# Mutating a nanobody against a DUF317 domain-containing protein

The target was a DUF317 domain-containing protein from Thermomonosporaceae.

Target sequence: MSLRDVGWSQQHPTKTLTDPDDGPIEVDVEMVPLIEAVWAAGHTTIMSCQDIGESILTGGTVIPEHLWERNGAYYLGMAWLKVPADQGPRLMTTWEPLARQRRGEWLAQVPIQGGRLCGYASIHLPREQITQATDLLT

Starting nanobody, numbered sequentially along the chain: QVQLVESGGGLVQPRGSLRLSCAASGFTLGNYYMSWYRQAPGKEREMVSTIRKGSGNTNYSDSVKGRFTISRDNAKNTVYLHMNSLKPEDTAVYYCNAIGKFYDPWGQGTQVTVSS

The predicted pose of the binder on its target:
């Protein structure tokens, strides 16, 4: 049995950043400018990845192996981040012009329970737009 | 291969105490945000407590604040929920969860029943 989350930095090169809330964390190198911009804008991050499709194909997620090929292929080229639920809509408001440029390639999931935002929001975006997403926050 | 296994549930009297355990395998628990949720019959699953990765700030729902304590032992790859001053409304199946990449792994749940 492999400990894929222990080695998930092995799927992508990483840089150690100091998360304002969590201390030292490993961030995929292509995500580094975006994550720093998100923090500088006053937001929190939970987790991120520069290409979730590549992570799926190498077993860096918890999905069963027989689903790796299909889901990995579907998500290839998609960067991803997870933030507190209330921050998802704020970030998506900022990034809306980019999402319009590539409709259908962005996915934002924000949980709601009892009419209130709860839990964590998930945002998928084209890997090619990481730099543009960074620029809109700075 | 990734697995969370809860244990420690049972039948307990009001004002009693229980300690739930959630053992992780297939990943390093300390690199993830860990949570306890609960679901009573006919109700939606609700958050009970969370612990952040690293040095680990904790958070609690209002209904359990001051009575429950979440903790983590990274050497044992295990998160705990210490429940004190238990009430009948704490009766539920308790689930352990990690905030994961793409999907969040969940445990199978452990039943806690508080009745006299």
């Amino acid at each position: 049995m492999s400990l894929r989350d222990v080695g998930w930095s092995q799927q992508h090169p990483t840089k150690t950043l100091t998360d304002p809330d969590d201390g030292p964390i490993e961030v995929d190198v292509e995500m580094v400018p975006l994550i720093e911009a998100v923090w500088a804008a006053g937001h929190t991050t939970i987790m991120s990845c520069q290409d979730i499709g590549e992570s799926i194909l190498t077993g860096g997620t918890v999905i069963p192996e027989h689903l790796w090929e299909r889901n990995g292929a579907y998500y290839l080229g998609m960067a991803w981040l997870k933030v507190p639920a209330d921050q998802g809509p704020r970030l998506m408001t900022t990034w809306e012009p980019l999402a319009r440029q590539r409709r259908g390639e962005w996915l934002a999931q924000v949980p709601i329970q009892g009419g209130r935002l709860c839990g964590y929001a998930s945002i998928h975006l084209p890997r090619e737009q990481i730099t543009q997403a960074t620029d809109l926050l700075t | 291969q990734v697995q969370l296994v809860e244990s420690g549930g049972g039948l307990v009297q009001p004002r009693g105490s229980l300690r739930l355990s959630c053992a992780a395998s297939g990943f390093t628990l300390g690199n993830y945000y860990m949570s306890w949720y609960r679901q009573a019959p006919g109700k939606e699953r609700e958050m009970v407590s969370t612990i952040r990765k690293g040095s680990g700030n904790t958070n609690y729902s209002d209904s359990v604040k001051g009575r429950f304590t979440i903790s983590r032992d990274n050497a044992k790859n295990t998160v705990y929920l210490h429940m004190n001053s238990l009430k009948p409304e704490d009766t539920a199946v308790y689930y352990c969860n990690a905030i994961g990449k793409f999907y969040d792994p969940w445990g199978q749940g452990t039943q806690v029943t508080v009745s006299s």

All structures and effects described here were computed, and none was measured.

Round 1. F27P replaced a CDR1 phenylalanine that only grazed target D5. Per the model, the mutation probably lowered affinity. The variant could not be placed reliably on the target. So light a contact hardly explains the loss, and proline may instead have distorted the loop.

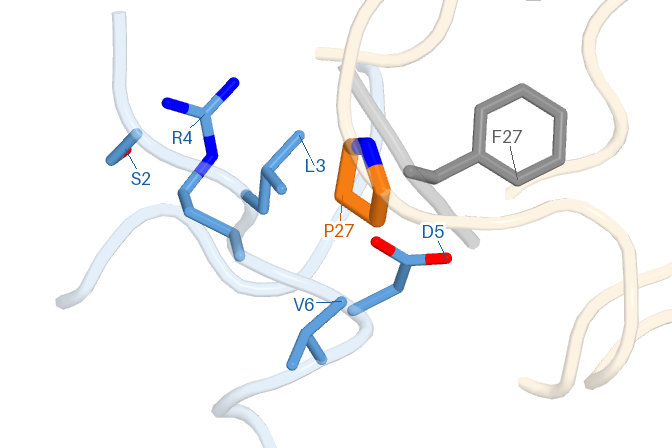
F27P, laid onto the earlier pose, near target R4, D5 and V6, with the old side chain gray, the new one orange and target residues blue. In every panel, a dashed line is a polar contact in that particular model; the discussion ignores those that don't recur across predictions.

Round 2. T28E+K101F changed a CDR1 residue at the edge of target D5 and a CDR3 lysine that lay against target W8, C49, I52, T61 and W80 and hydrogen-bonded to target S55. Predicted affinity declined from that of the current lead. No dependable pose emerged. Glutamate may have repelled D5, or a rigid ring may have fitted poorly where lysine could bend.

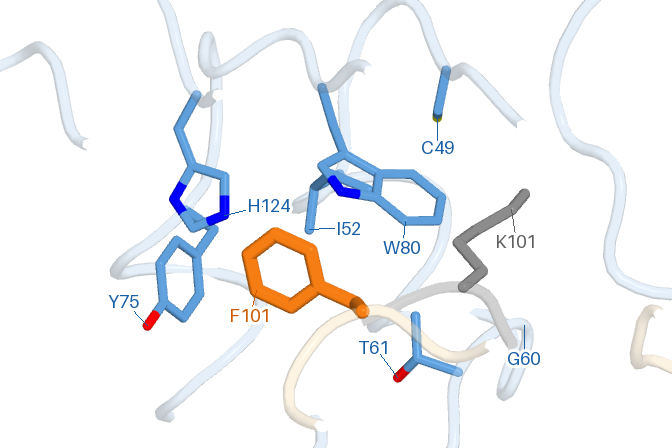
K101F among target C49, I52, T61 and W80.

Round 3. G54L+P105R altered a CDR2 glycine that brushed target D22 and a CDR3 proline resting on target V62. According to the prediction, the pair made the binder worse at holding the target. Its position was uncertain. Either mutation could have been a mismatch, with leucine beside a carboxylate and arginine beside a nonpolar valine.

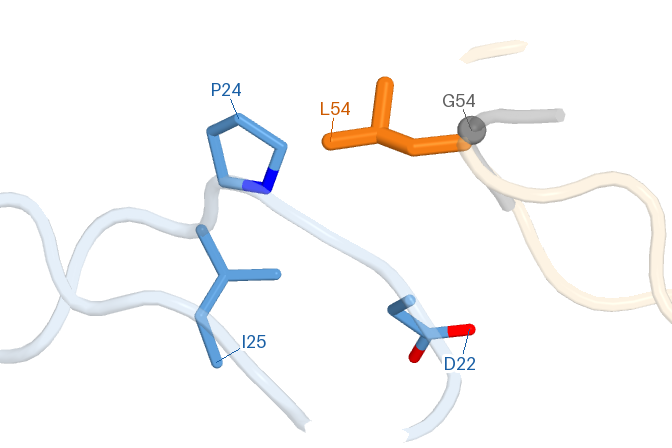
G54L beside target D22, P24 and I25.

Round 4. Y33I+G100Y replaced a CDR1 tyrosine that hydrogen-bonded to target D22 and leaned on I46, and a CDR3 glycine whose backbone bonded to target K82. The model indicated that affinity probably fell. It gave no trustworthy pose. A ring at binder position 100 may have crowded the close approach to K82, although the mutations were not separated.

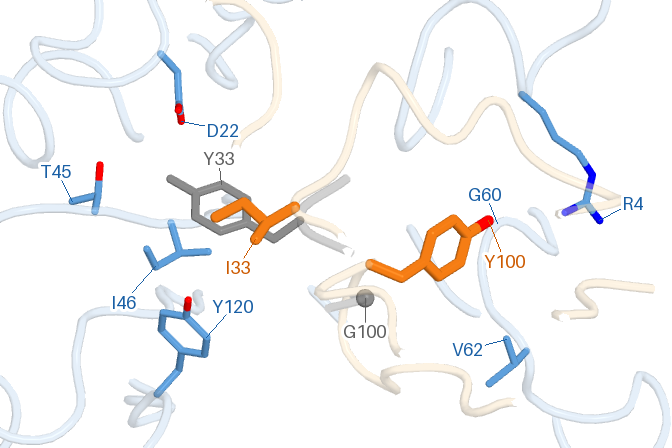
Y33I+G100Y with target D22, I46, V62 and Y120.

Round 5. G54T gave a side chain to the glycine bordering target D22. Predicted affinity improved, and the variant became the current lead. T54 nestled against target D22 and P24, bonding to D22 through its backbone and to the P24 backbone through its hydroxyl. Neighboring binder S55 gained hydrogen bonds to D22, while binder R52 lost its salt bridge there. The added polar network plausibly outweighed that loss.

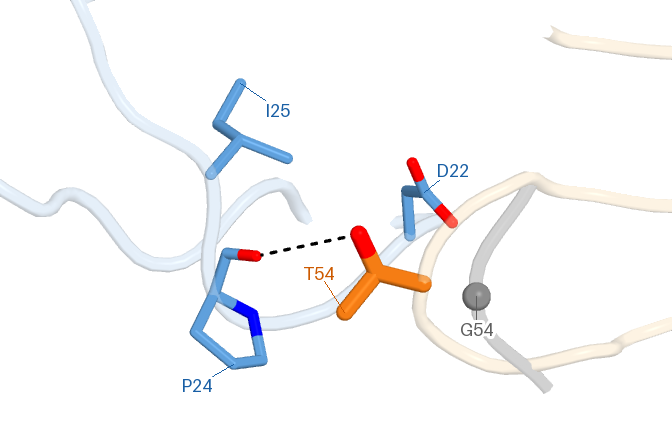
G54T beside target D22, P24 and I25.

Round 6. S55T+N57R changed two CDR2 residues that hydrogen-bonded to the backbone of target D21, the serine also making several bonds to D22. The prediction was for a weaker hold than the current lead's. The binding geometry was unresolved. Although threonine kept a hydroxyl and arginine complemented the acidic loop, the extra bulk may have upset closely spaced hydrogen bonds.

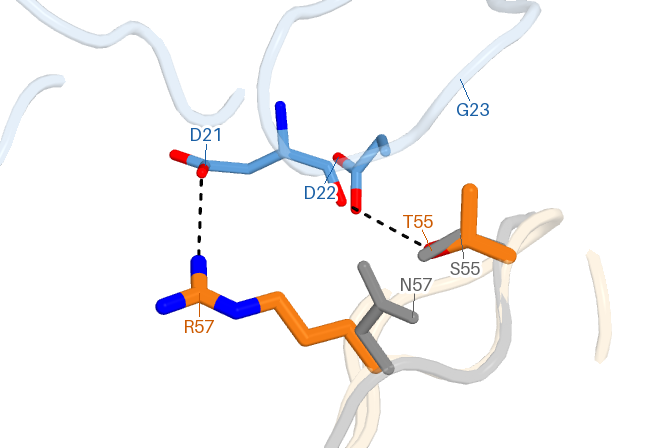
S55T+N57R alongside target D21, D22 and G23.

Round 7. P105F exchanged the proline on target V62 for an aromatic residue. Per the model, this probably lowered affinity sharply. No reliable complex was obtained. Since arginine had also been part of a poorer variant, proline's compact shape or its restraint of CDR3 may have mattered more than hydrophobicity.

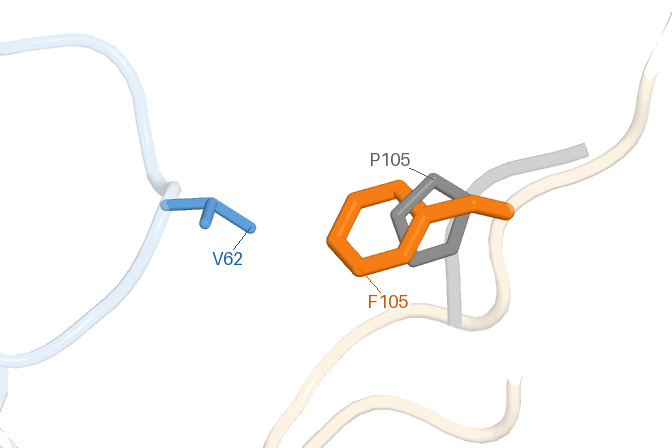
P105F next to target V62.

Round 8. F27L+Y103F shortened the CDR1 residue skimming target D5 and V62 and removed the hydroxyl from a CDR3 tyrosine lying on target V62 and I63. Predicted affinity dropped far below that of the current lead. The pose was doubtful. The earlier contacts do not explain so large an effect from conservative changes, though F27 may have supported the shape of CDR1.

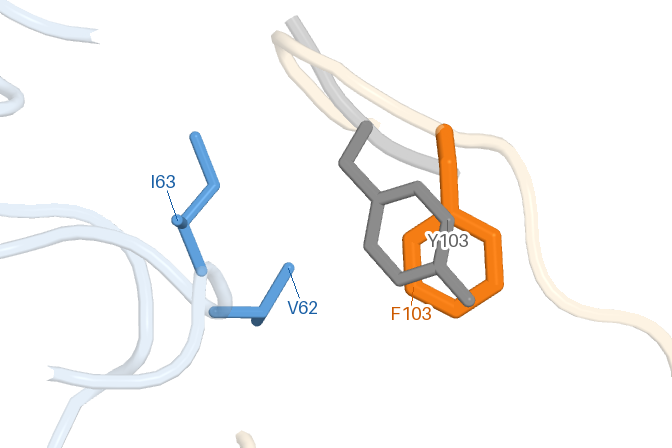
Y103F beside target V62 and I63.

Round 9. T28I+S55H altered the threonine lightly touching target D5 and V6 and the serine bonded to target D21 and D22. According to the prediction, the binder became worse at holding the target. I28 settled against D5, but H55 made only marginal contact with D22, and binder T54 lost its backbone bond to D22 and its packing on P24. Binder R52 regained its D22 salt bridge, and binder Y33 bonded to the target T45 backbone. These gains apparently could not replace the network around the small serine.

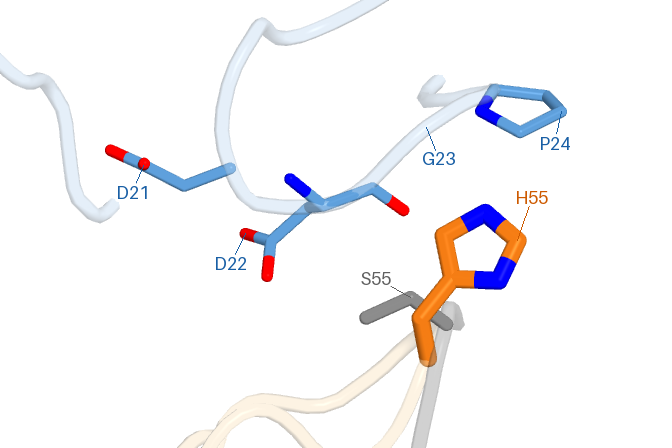
S55H near target D21, D22, G23 and P24.

Round 10. G100F placed a ring on the glycine whose backbone bonded to target K82. The model pointed to a steep fall in affinity. It could not position the variant with confidence. Both aromatic residues tried here had now appeared in poorer designs, suggesting scant room or a backbone conformation that needed glycine.

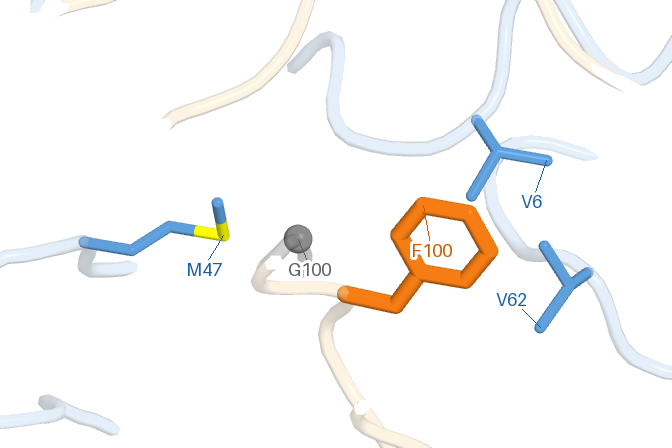
G100F with target V6, M47 and V62.

Round 11. F27G+N31I removed the ring near target D5 and V62 and replaced a CDR1 asparagine bonded to the target V6 backbone. Predicted affinity showed a large decline. No firm pose was found. Isoleucine could not supply that side-chain bond, and a third poor variant lacking F27 fitted a structural role for the ring, though neither cause was isolated.

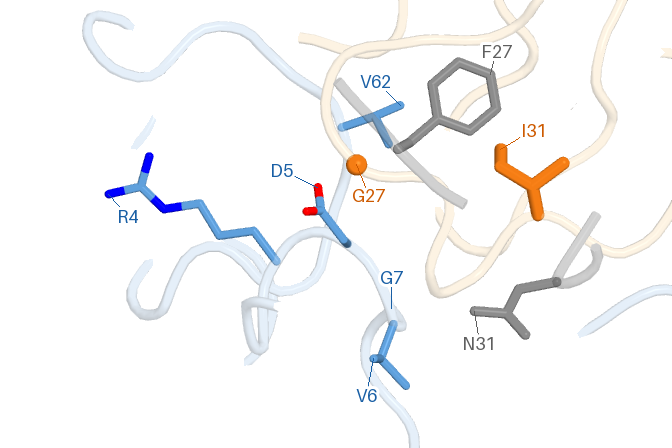
F27G+N31I, laid onto the earlier pose, near target D5, V6, G7 and V62.

Round 12. K101P replaced the lysine lying along target W8, C49, I52, T61 and W80. The binder was predicted to hold the target far less well. Its placement was unreliable. Proline lacked lysine's reach and could have bent CDR3. Together with round 2, this suggested that the site suited a long, flexible chain.

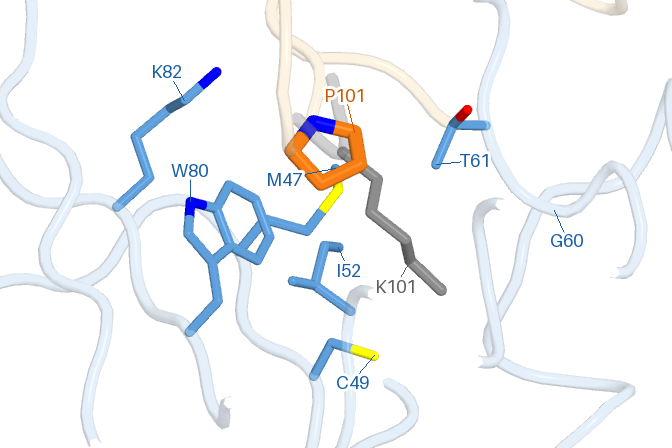
K101P, laid onto the earlier pose, among target C49, I52, T61 and W80.

Round 13. G26E+K53V changed a CDR1 glycine at the fringe of target D5 and a CDR2 lysine whose backbone bonded to target D22. Per the model, affinity probably fell a long way. The complex was poorly defined. Both mutations made the binder more negative near a target aspartate, a possible cause of the loss.

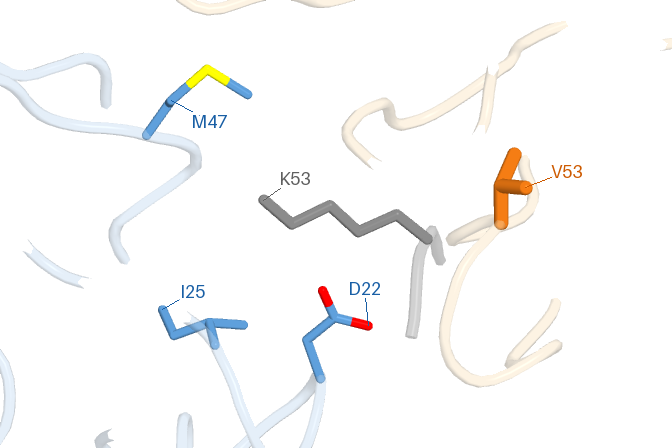
K53V, laid onto the earlier pose, near target D22, I25 and M47.

Round 14. Y32F+K53R altered a CDR1 tyrosine just touching target V62 and the same lysine at target D22. Predicted affinity rose, and both mutations entered the current lead. F32 packed against V62. R53 kept the backbone bond and added a salt bridge to D22, a hydrogen bond to the target I46 backbone and contact with M47. Both closer nonpolar packing and arginine's capacity to bond several partners may have contributed.

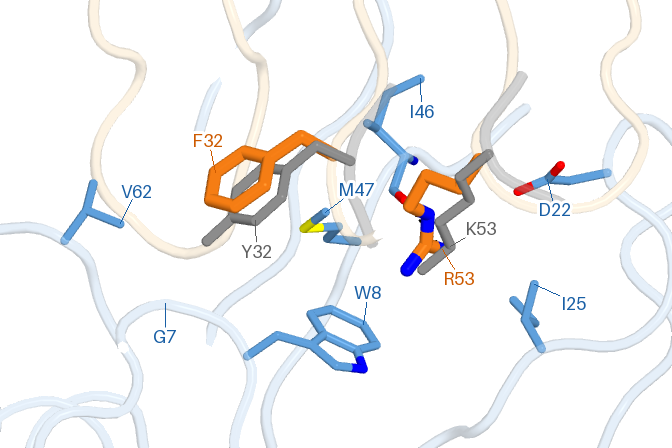
Y32F+K53R with target D22, I46, M47 and V62.

Round 15. Y33D+T54S replaced the tyrosine, which now lay on target I46 and Y120 and hydrogen-bonded to the latter, and the threonine against target D22 and P24. According to the prediction, the binder became far better at holding the target, and both mutations were carried forward. S54 bonded to the backbones of D22 and P24, and binder R52 recovered its D22 salt bridge. D33, however, gave up the tyrosine's contacts and put a like charge near D22. The smaller residues may have let CDR2 settle more closely, but the contacts do not fully explain the size of the gain, and neither mutation can be credited alone.

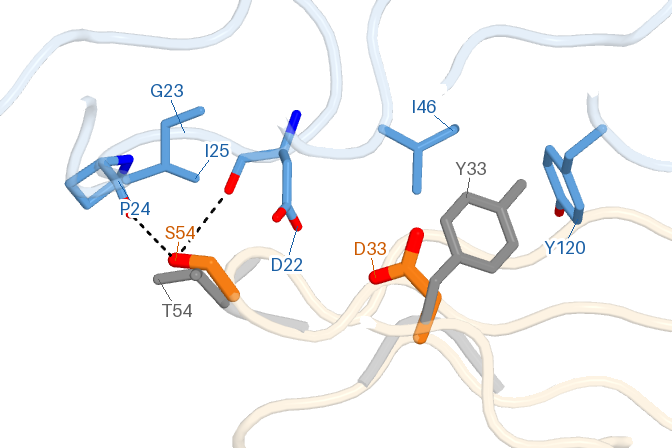
Y33D+T54S with target D22, P24, I46 and Y120.

Round 16. S54H enlarged the serine bonded to target D22 and P24. The model indicated that affinity probably changed little, and the current lead was retained. H54 kept its backbone bond to D22, bonded to the D22 side chain and reached target I25, but lost serine's bonds to the target backbone. The exchange seemed roughly even, suggesting that hydrogen bonding mattered more here than size.

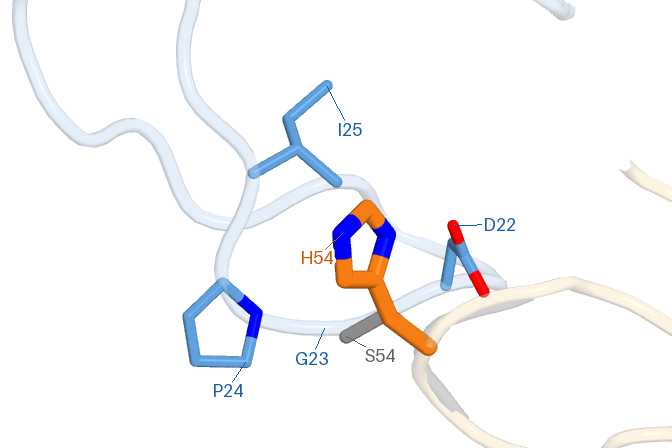
S54H beside target D22, P24 and I25.

The best design came from round 15 and differed from the start by Y32F+Y33D+K53R+G54S. Its predicted affinity was far better than the starting nanobody's, and its interface was modelled with confidence.

Final sequence: QVQLVESGGGLVQPRGSLRLSCAASGFTLGNFDMSWYRQAPGKEREMVSTIRRSSGNTNYSDSVKGRFTISRDNAKNTVYLHMNSLKPEDTAVYYCNAIGKFYDPWGQGTQVTVSS

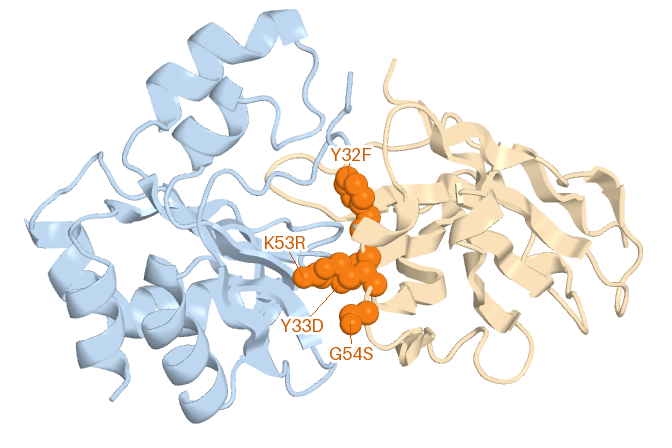
The final complex, with the target pale blue, the binder pale orange and side chains that differ from the start as orange spheres.

The predictions favored a binder that met the target's acidic D21–D22 loop with positive charge and hydrogen bonds from CDR2. Arginines at binder positions 52 and 53 supplied salt bridges, while serine or another hydrogen-bonding residue at 54, a small serine at 55 and asparagine at 57 engaged the loop and its backbone. Binder D33 belonged to the best design, but its own value remained uncertain.

Elsewhere, the predictions favored nonpolar packing around target V62 and I63, provided by binder F27, F32, F102, Y103 and P105. Binder G100 and D104 held target K82, I99 lay on K82 and Y120, and the long K101 side chain reached I52, T61 and W80. Of these, I99, F102 and D104 were never varied. The changes to avoid, several seen only in pairs, were replacing binder F27, K101 or P105, adding rings at 100, enlarging S55, and placing glutamate near target D5.